The binder, a nanobody, covers a patch on a fungal lipid/polyisoprenoid-binding YceI-like domain protein where several strands, a short stretch of helix and the neighbouring loops meet.

Target: MSGFASLQPALTARLTFKPPVVIGNVNRGGQQFIALINEGGSLKSEPGFSPAVDAEFVFGTDHFWVSPDQSYATIDVKAAMKNADGATISYMYNGIIEINEEFGKILMGSPDAKTVDFGLVFTHTGASPLKGLENARFVGTSRFIMEEGKPQVIEMKISKIVKGQ

Starting nanobody: QVQLVESGGGSVQAGGSLRLSCAASGYIDSIWAMAWFRQAPGKGDERVAVISRYFGLTNYADSVKGRFTISQDNAKNTVYLQMNSLKPEDTALYYCASRIWTDYGWLYVNWGQGTQVTVSS

Folding the sequences together gives this model.
Amino acid sequence: MSGFASLQPALTARLTFKPPVVIGNVNRGGQQFIALINEGGSLKSEPGFSPAVDAEFVFGTDHFWVSPDQSYATIDVKAAMKNADGATISYMYNGIIEINEEFGKILMGSPDAKTVDFGLVFTHTGASPLKGLENARFVGTSRFIMEEGKPQVIEMKISKIVKGQ
Amino acid sequence: QVQLVESGGGSVQAGGSLRLSCAASGYIDSIWAMAWFRQAPGKGDERVAVISRYFGLTNYADSVKGRFTISQDNAKNTVYLQMNSLKPEDTALYYCASRIWTDYGWLYVNWGQGTQVTVSS
Repeated sequence: MSGFASLQPALTARLTFKPPVVIGNVNRGGQQFIALINEGGSLKSEPGFSPAVDAEFVFGTDHFWVSPDQSYATIDVKAAMKNADGATISYMYNGIIEINEEFGKILMGSPDAKTVDFGLVFTHTGASPLKGLENARFVGTSRFIMEEGKPQVIEMKISKIVKGQ
Repeated sequence: QVQLVESGGGSVQAGGSLRLSCAASGYIDSIWAMAWFRQAPGKGDERVAVISRYFGLTNYADSVKGRFTISQDNAKNTVYLQMNSLKPEDTALYYCASRIWTDYGWLYVNWGQGTQVTVSS
């Protein structure tokens, strides 16, 4: 593979959301929601990635919009995180989710909803005093982890976009 | 603090139709979805249909797909189940439940008392 970028494993994030605030139908079409990110969770470096990150969410929102035909949704997350060494991180991502039958069950709150891979592709730019985060570009894939009797968790596997060979 | 009241049950001949209603009152802002369940003699509970309050997405049990339609009127906080082409095996106690989002995921809470549907040959 010549000339294409490569992916380096970088970070794993885990988070949960409060029930969303409903904006509803908007004049441009579709439905708008704002979900609040719960305090806690995690953002951690993969082995071999620098800088070392071990952070928790302080606050954040997801501006979640569902297309008029409900075939896809867009996400737009902005959050603040606190690293174990006291540094702060501006954690941002956006992406597109295809709304298929399995993801639709999650949106319905169905008891039949199961762990599903979203296959999300998003770019992060984190502002931080930690060198190596702010000017890097990242892409991630996500899954929505569903276990009976436990909080539902979004897990993101985040790769740094690097020069290919 | 959500109360659910079903209505519209009764007796009908096979091939007939009925429309069930489930009216919600109280603190309803937490309701994420509404579901219809049924319990037939000698069978466990079956979830028949679900509608998401905010998205209008629906899901049906295979046994009723194409014959039953779930709908909602959010101005009246009411969910409906239109049952067409009824069969004797649709005979059951039909009841609704609300589903809320919690830190433990989605939970069914606030169950209705139910309304009986009887379908004769």

Numbering runs sequentially along each chain and follows no antibody scheme. All structures and effects on binding here were computed, not measured.

## Candidate 1: Y54W

Binder Y54, in CDR2, lay against target V22 and F33 and made a backbone hydrogen bond to Q31. One would expect the Y54W variant to bind more weakly than the starting design. It could not be placed confidently on the target, perhaps because the indole was too bulky for these strands.

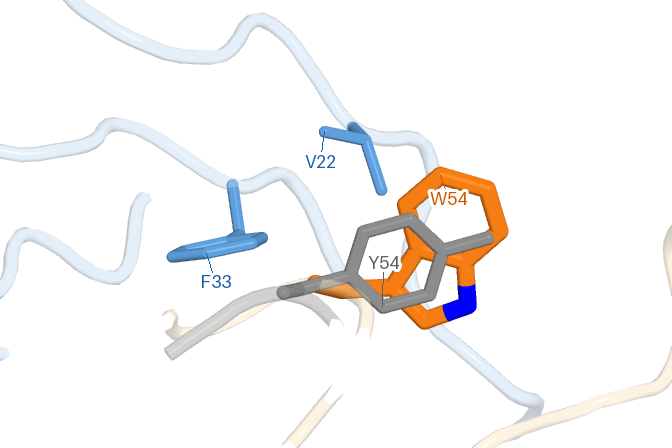
Y54W beside target V22 and F33, with the old side chain gray, the new one orange and target residues blue. Here and below, any dashes link polar atoms that lie close in one sampled model; the text follows the consensus of the predictions, so the two can differ.

## Candidate 2: Y54L

The same tyrosine, resting on target V22 and F33, became leucine. Y54L was predicted to leave the binder far better able to bind, making this the best design so far. Leucine contacted target V22, G24 and Q31. Elsewhere, binder V50 reached target M108, F55 reached Q31, and R99 formed a salt bridge with E148. A smaller hydrophobe probably let the whole binder settle more snugly.

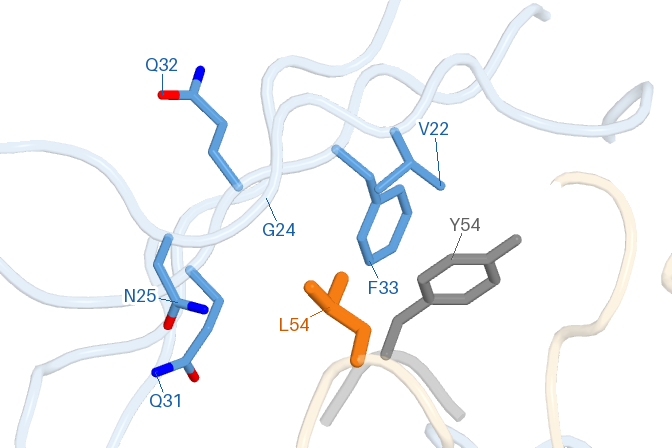
Y54L among target V22, G24, Q31 and F33.

## Candidate 3: F55Y, G105I, W106T

Binder F55 sat among target Q31, F33, V66 and L107, with a backbone hydrogen bond to Q70. In CDR3, G105 grazed target K150 and P151, while W106 covered G109, M146 and Q152. Predicted affinity was far lower than for the best design so far. No reliable complex emerged. A buried hydroxyl, a stiffer loop or the missing indole could each have been responsible.

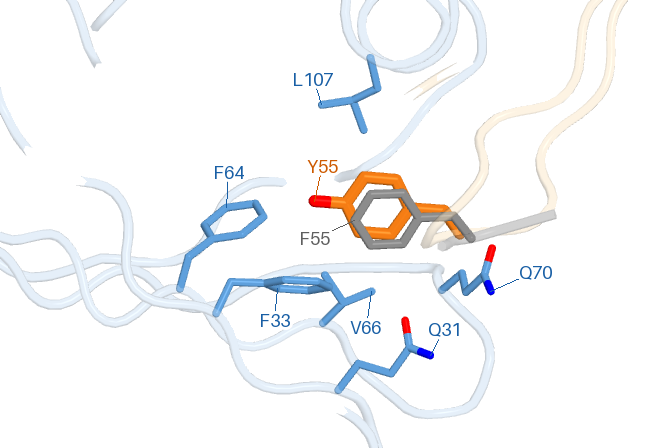
F55Y near target F33, V66, Q70 and L107.

## Candidate 4: V50A

Binder V50, in CDR2, leaned on target M108. The V50A variant was expected to bind more weakly than the best design so far. Alanine hardly reached the methionine, and binder R99 lost its salt bridge to target E148. Trimming the side chain may have loosened the fit in this background.

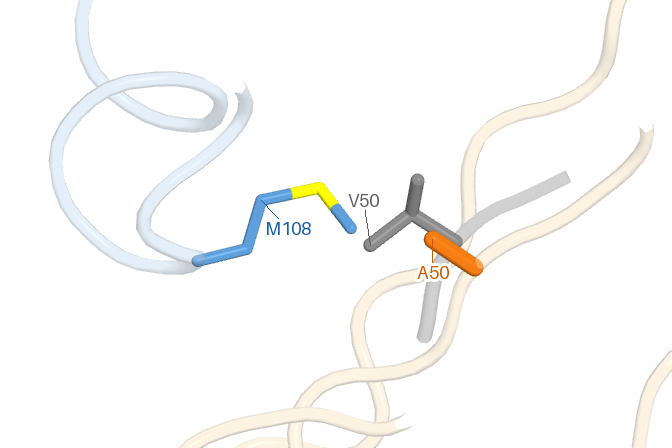
V50A next to target M108.

## Candidate 5: N59R

Binder N59, also in CDR2, touched the same target M108. The modelling suggested that N59R left the binder far less able to bind. Its placement became uncertain, plausibly because a long, positive side chain fitted poorly beside the methionine and nearby target K105.

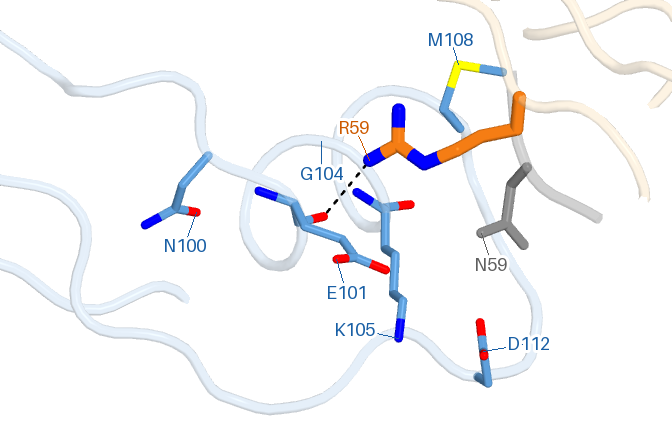
N59R near target E101, K105, M108 and D112.

## Candidate 6: R99Q, W101K

In CDR3, R99 hydrogen-bonded to the backbone of target G109, touched P111 and paired with E148. Binder W101 spread over target F17, K18, P19, P20 and F33. Computed affinity fell far below that of the best design so far. There was no trustworthy pose. Losing the salt bridge and putting charge on a largely nonpolar patch were both plausible causes.

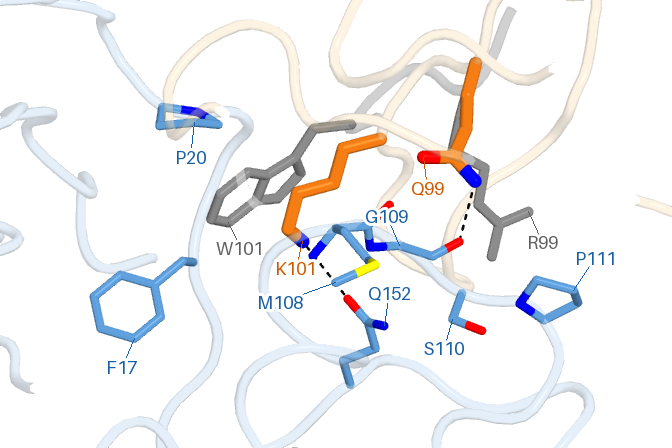
W101K and R99Q near target F17, P20, G109 and P111.

## Candidate 7: F55S, W101M

These mutations replaced two binder aromatics, F55 beside target F33, V66 and L107, and W101 over target F17 to P20. One would expect much weaker binding than with the best design so far. The binder found no convincing position, probably for want of hydrophobic surface, though the two losses could not be separated.

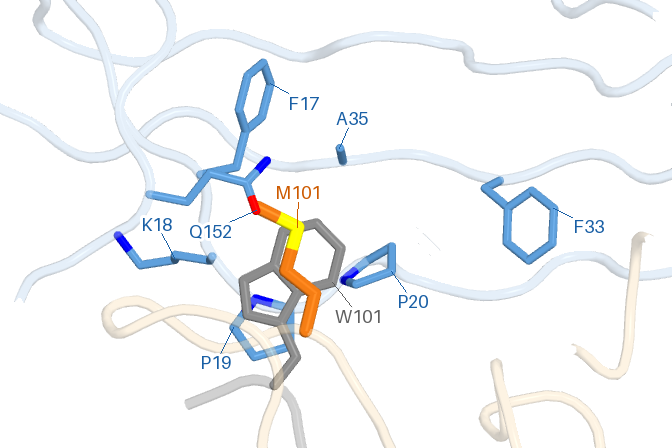
W101M beside target F17, K18, P19 and P20.

## Candidate 8: D103E, Y104D, W106L

Binder D103 brushed target K18, P19 and P151, Y104 made a backbone-to-backbone hydrogen bond with K150, and W106 covered G109, M146 and Q152. The combination was predicted to leave the binder less able to bind. E103 kept no steady contact, D104 only grazed target K150 and P151, and L106 skimmed G109 and Q152. The salt bridge from binder R99 also disappeared, suggesting that CDR3 had loosened overall.

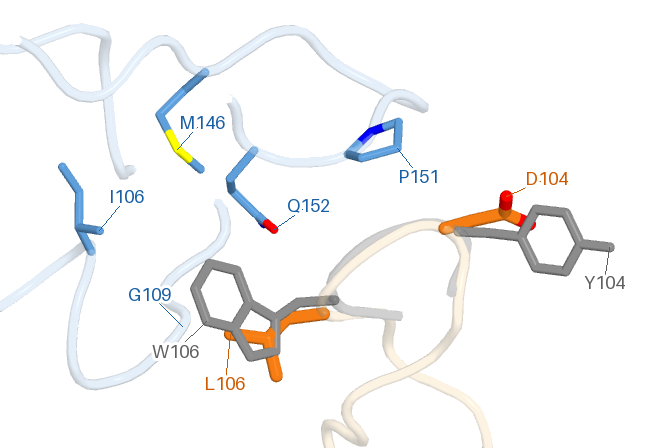
W106L and Y104D near target G109, M146, P151 and Q152.

## Candidate 9: Y104T

Here only binder Y104 changed, whose link to target K150 ran through the backbone. Predicted affinity was about the same, and the best design so far was retained. Threonine made only glancing contact with target G149, K150 and P151, so neither the ring nor that hydrogen bond seemed essential.

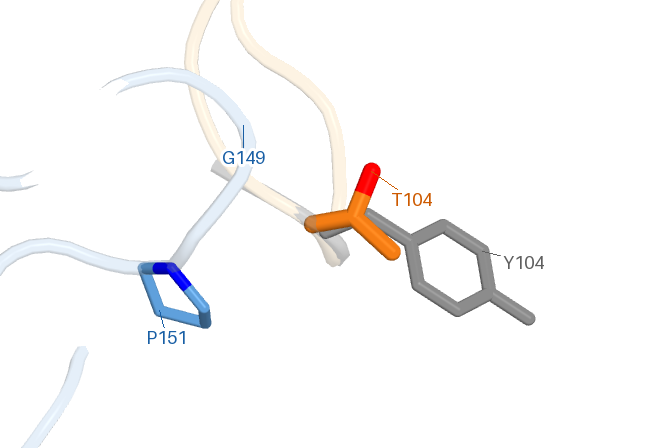
Y104T beside target G149 and P151.

## Candidate 10: L54Q, W106N

Binder L54 rested on target V22, G24 and Q31, and W106 on G109, M146 and Q152. This variant was expected to bind far more weakly than the best design so far. It could not be docked with confidence. Polar amides likely made poor substitutes for hydrophobic packing at one or both sites.

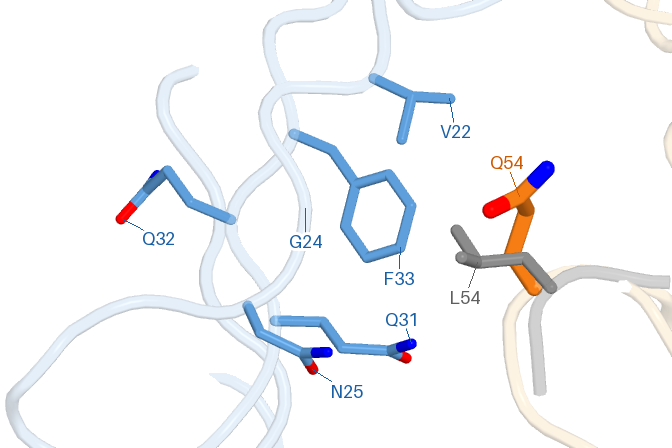
L54Q among target V22, G24, Q31 and F33.

## Candidate 11: V50F, R99T, W101Y

Binder V50 touched target M108, R99 engaged G109, P111 and E148, and W101 covered F17 to P20 and F33. In the prediction, these mutations left the binder far less able to bind. No dependable pose remained. Crowding at 50 or losing the arginine could explain it, but no single mutation could be blamed.

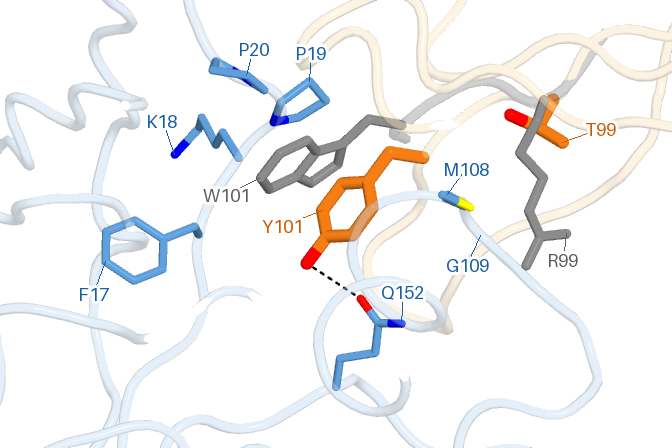
W101Y and R99T near target F17, P20, M108 and G109.

## Candidate 12: V50A, W101F, D103E

Again binder V50 started on target M108 and W101 on F17 to P20 and F33, while D103 lightly touched K18, P19 and P151. Computed affinity was higher, and all three mutations entered the best design so far. F101 kept target F17 to P20 and exchanged F33 for Q152, while A50 and E103 made only faint contacts. Binder R47 gained a hydrogen bond to target S110, and W106 traded packing on M146 and Q152 for a hydrogen bond to Q152. Since V50A alone had been unfavorable, the smaller ring may have helped, but it was never tested alone.

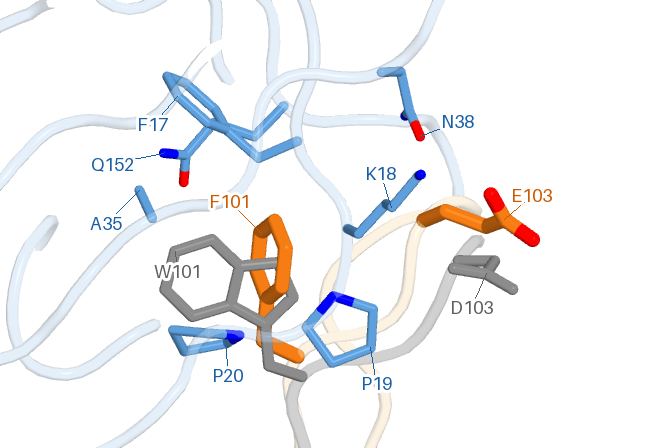
W101F and D103E near target F17, P19, P20, N38 and Q152.

## Candidate 13: R99M

Binder R99 still held the backbone of target G109 and the carboxylate of E148. One would expect R99M to bind far more weakly than the best design so far. Methionine packed against target M108 but made neither polar interaction, and binder W106 lost its hydrogen bond to target Q152. A new salt bridge from binder K65 to target E101 evidently did not compensate. This single mutation pointed to the arginine's charged tip as an anchor.

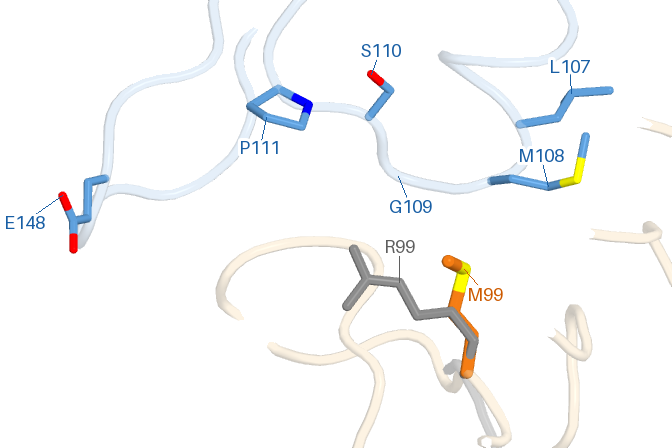
R99M near target M108, G109, P111 and E148.

## Candidate 14: N59S, F101Y

Binder N59 touched target M108, and F101 lay across F17 to P20 and Q152. The pair was predicted to leave the binder better able to bind, and this became the best design so far. Serine stayed on M108. Tyrosine gave up P19 but added a hydrogen bond to the backbone of target Q152, while binder R47 lost its bond to target S110. The new hydroxyl was a plausible source of the gain, though serine may have contributed.

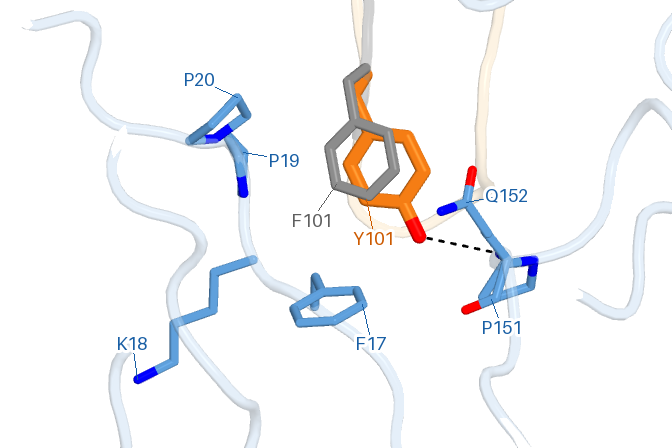
F101Y beside target F17, K18, P20 and Q152.

## Candidate 15: W32I, Y104D, W106L

Binder W32, in CDR1, spanned target P20, V22, F33 and M108 and hydrogen-bonded to the L107 backbone. Binder Y104 bonded to target K150, and W106 touched G109 and bonded to Q152. Predicted affinity was far lower than for the best design so far. The binder shifted: I32 touched only target L107, D104 grazed P151, and L106 moved onto I106, L107 and Q152. Framework R47 lost target P111 and its salt bridge to D112. Removing two indoles probably cost the binder its original seating.

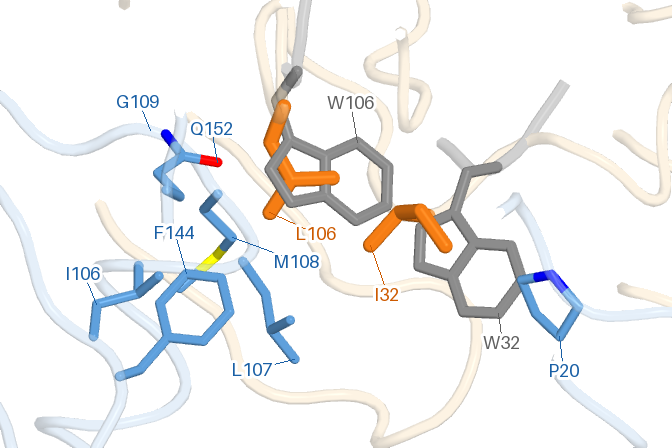
W106L and W32I near target P20, I106, L107, M108 and Q152.

## What this target wants

The best design overall was candidate 14, carrying V50A, Y54L, N59S, W101Y and D103E. It had a confidently modelled interface and was predicted to bind far better than the start.

Final nanobody: QVQLVESGGGSVQAGGSLRLSCAASGYIDSIWAMAWFRQAPGKGDERVAAISRLFGLTSYADSVKGRFTISQDNAKNTVYLQMNSLKPEDTALYYCASRIYTEYGWLYVNWGQGTQVTVSS

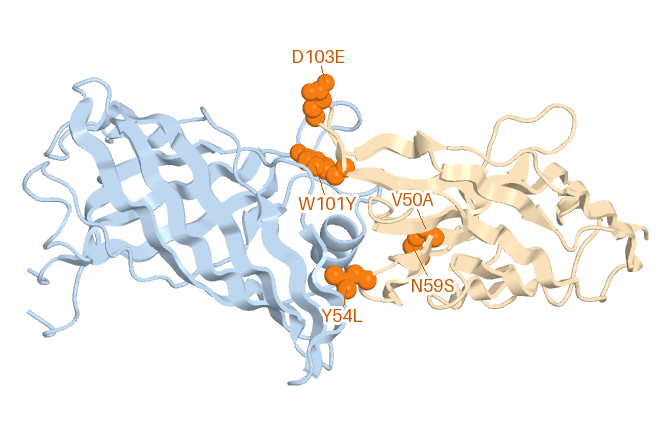
The final complex, with the target pale blue, the binder pale orange and side chains that differ from the start as orange spheres.

The predictions favor a hydrophobic centre, with binder W32, L54, F55 and L57 covering target V22, F33, L107 and M108. Position 54 did best with leucine rather than a large aromatic, and 59 with a small polar residue beside the methionine.

Around that centre, they favor arginine at binder 99 for target G109 and E148, and an aromatic at 101 over the F17 to P20 loop, with tyrosine also bonding to Q152. Binder R47 paired with target D112 and W106 bonded to Q152, while position 104 tolerated threonine.

The clearest things to avoid, on these predictions, are tryptophan at 54, arginine at 59 and losing R99. Replacing W32, F55 or W106, or putting a nonaromatic residue at 101, also looked risky, although those changes were only tried in combinations.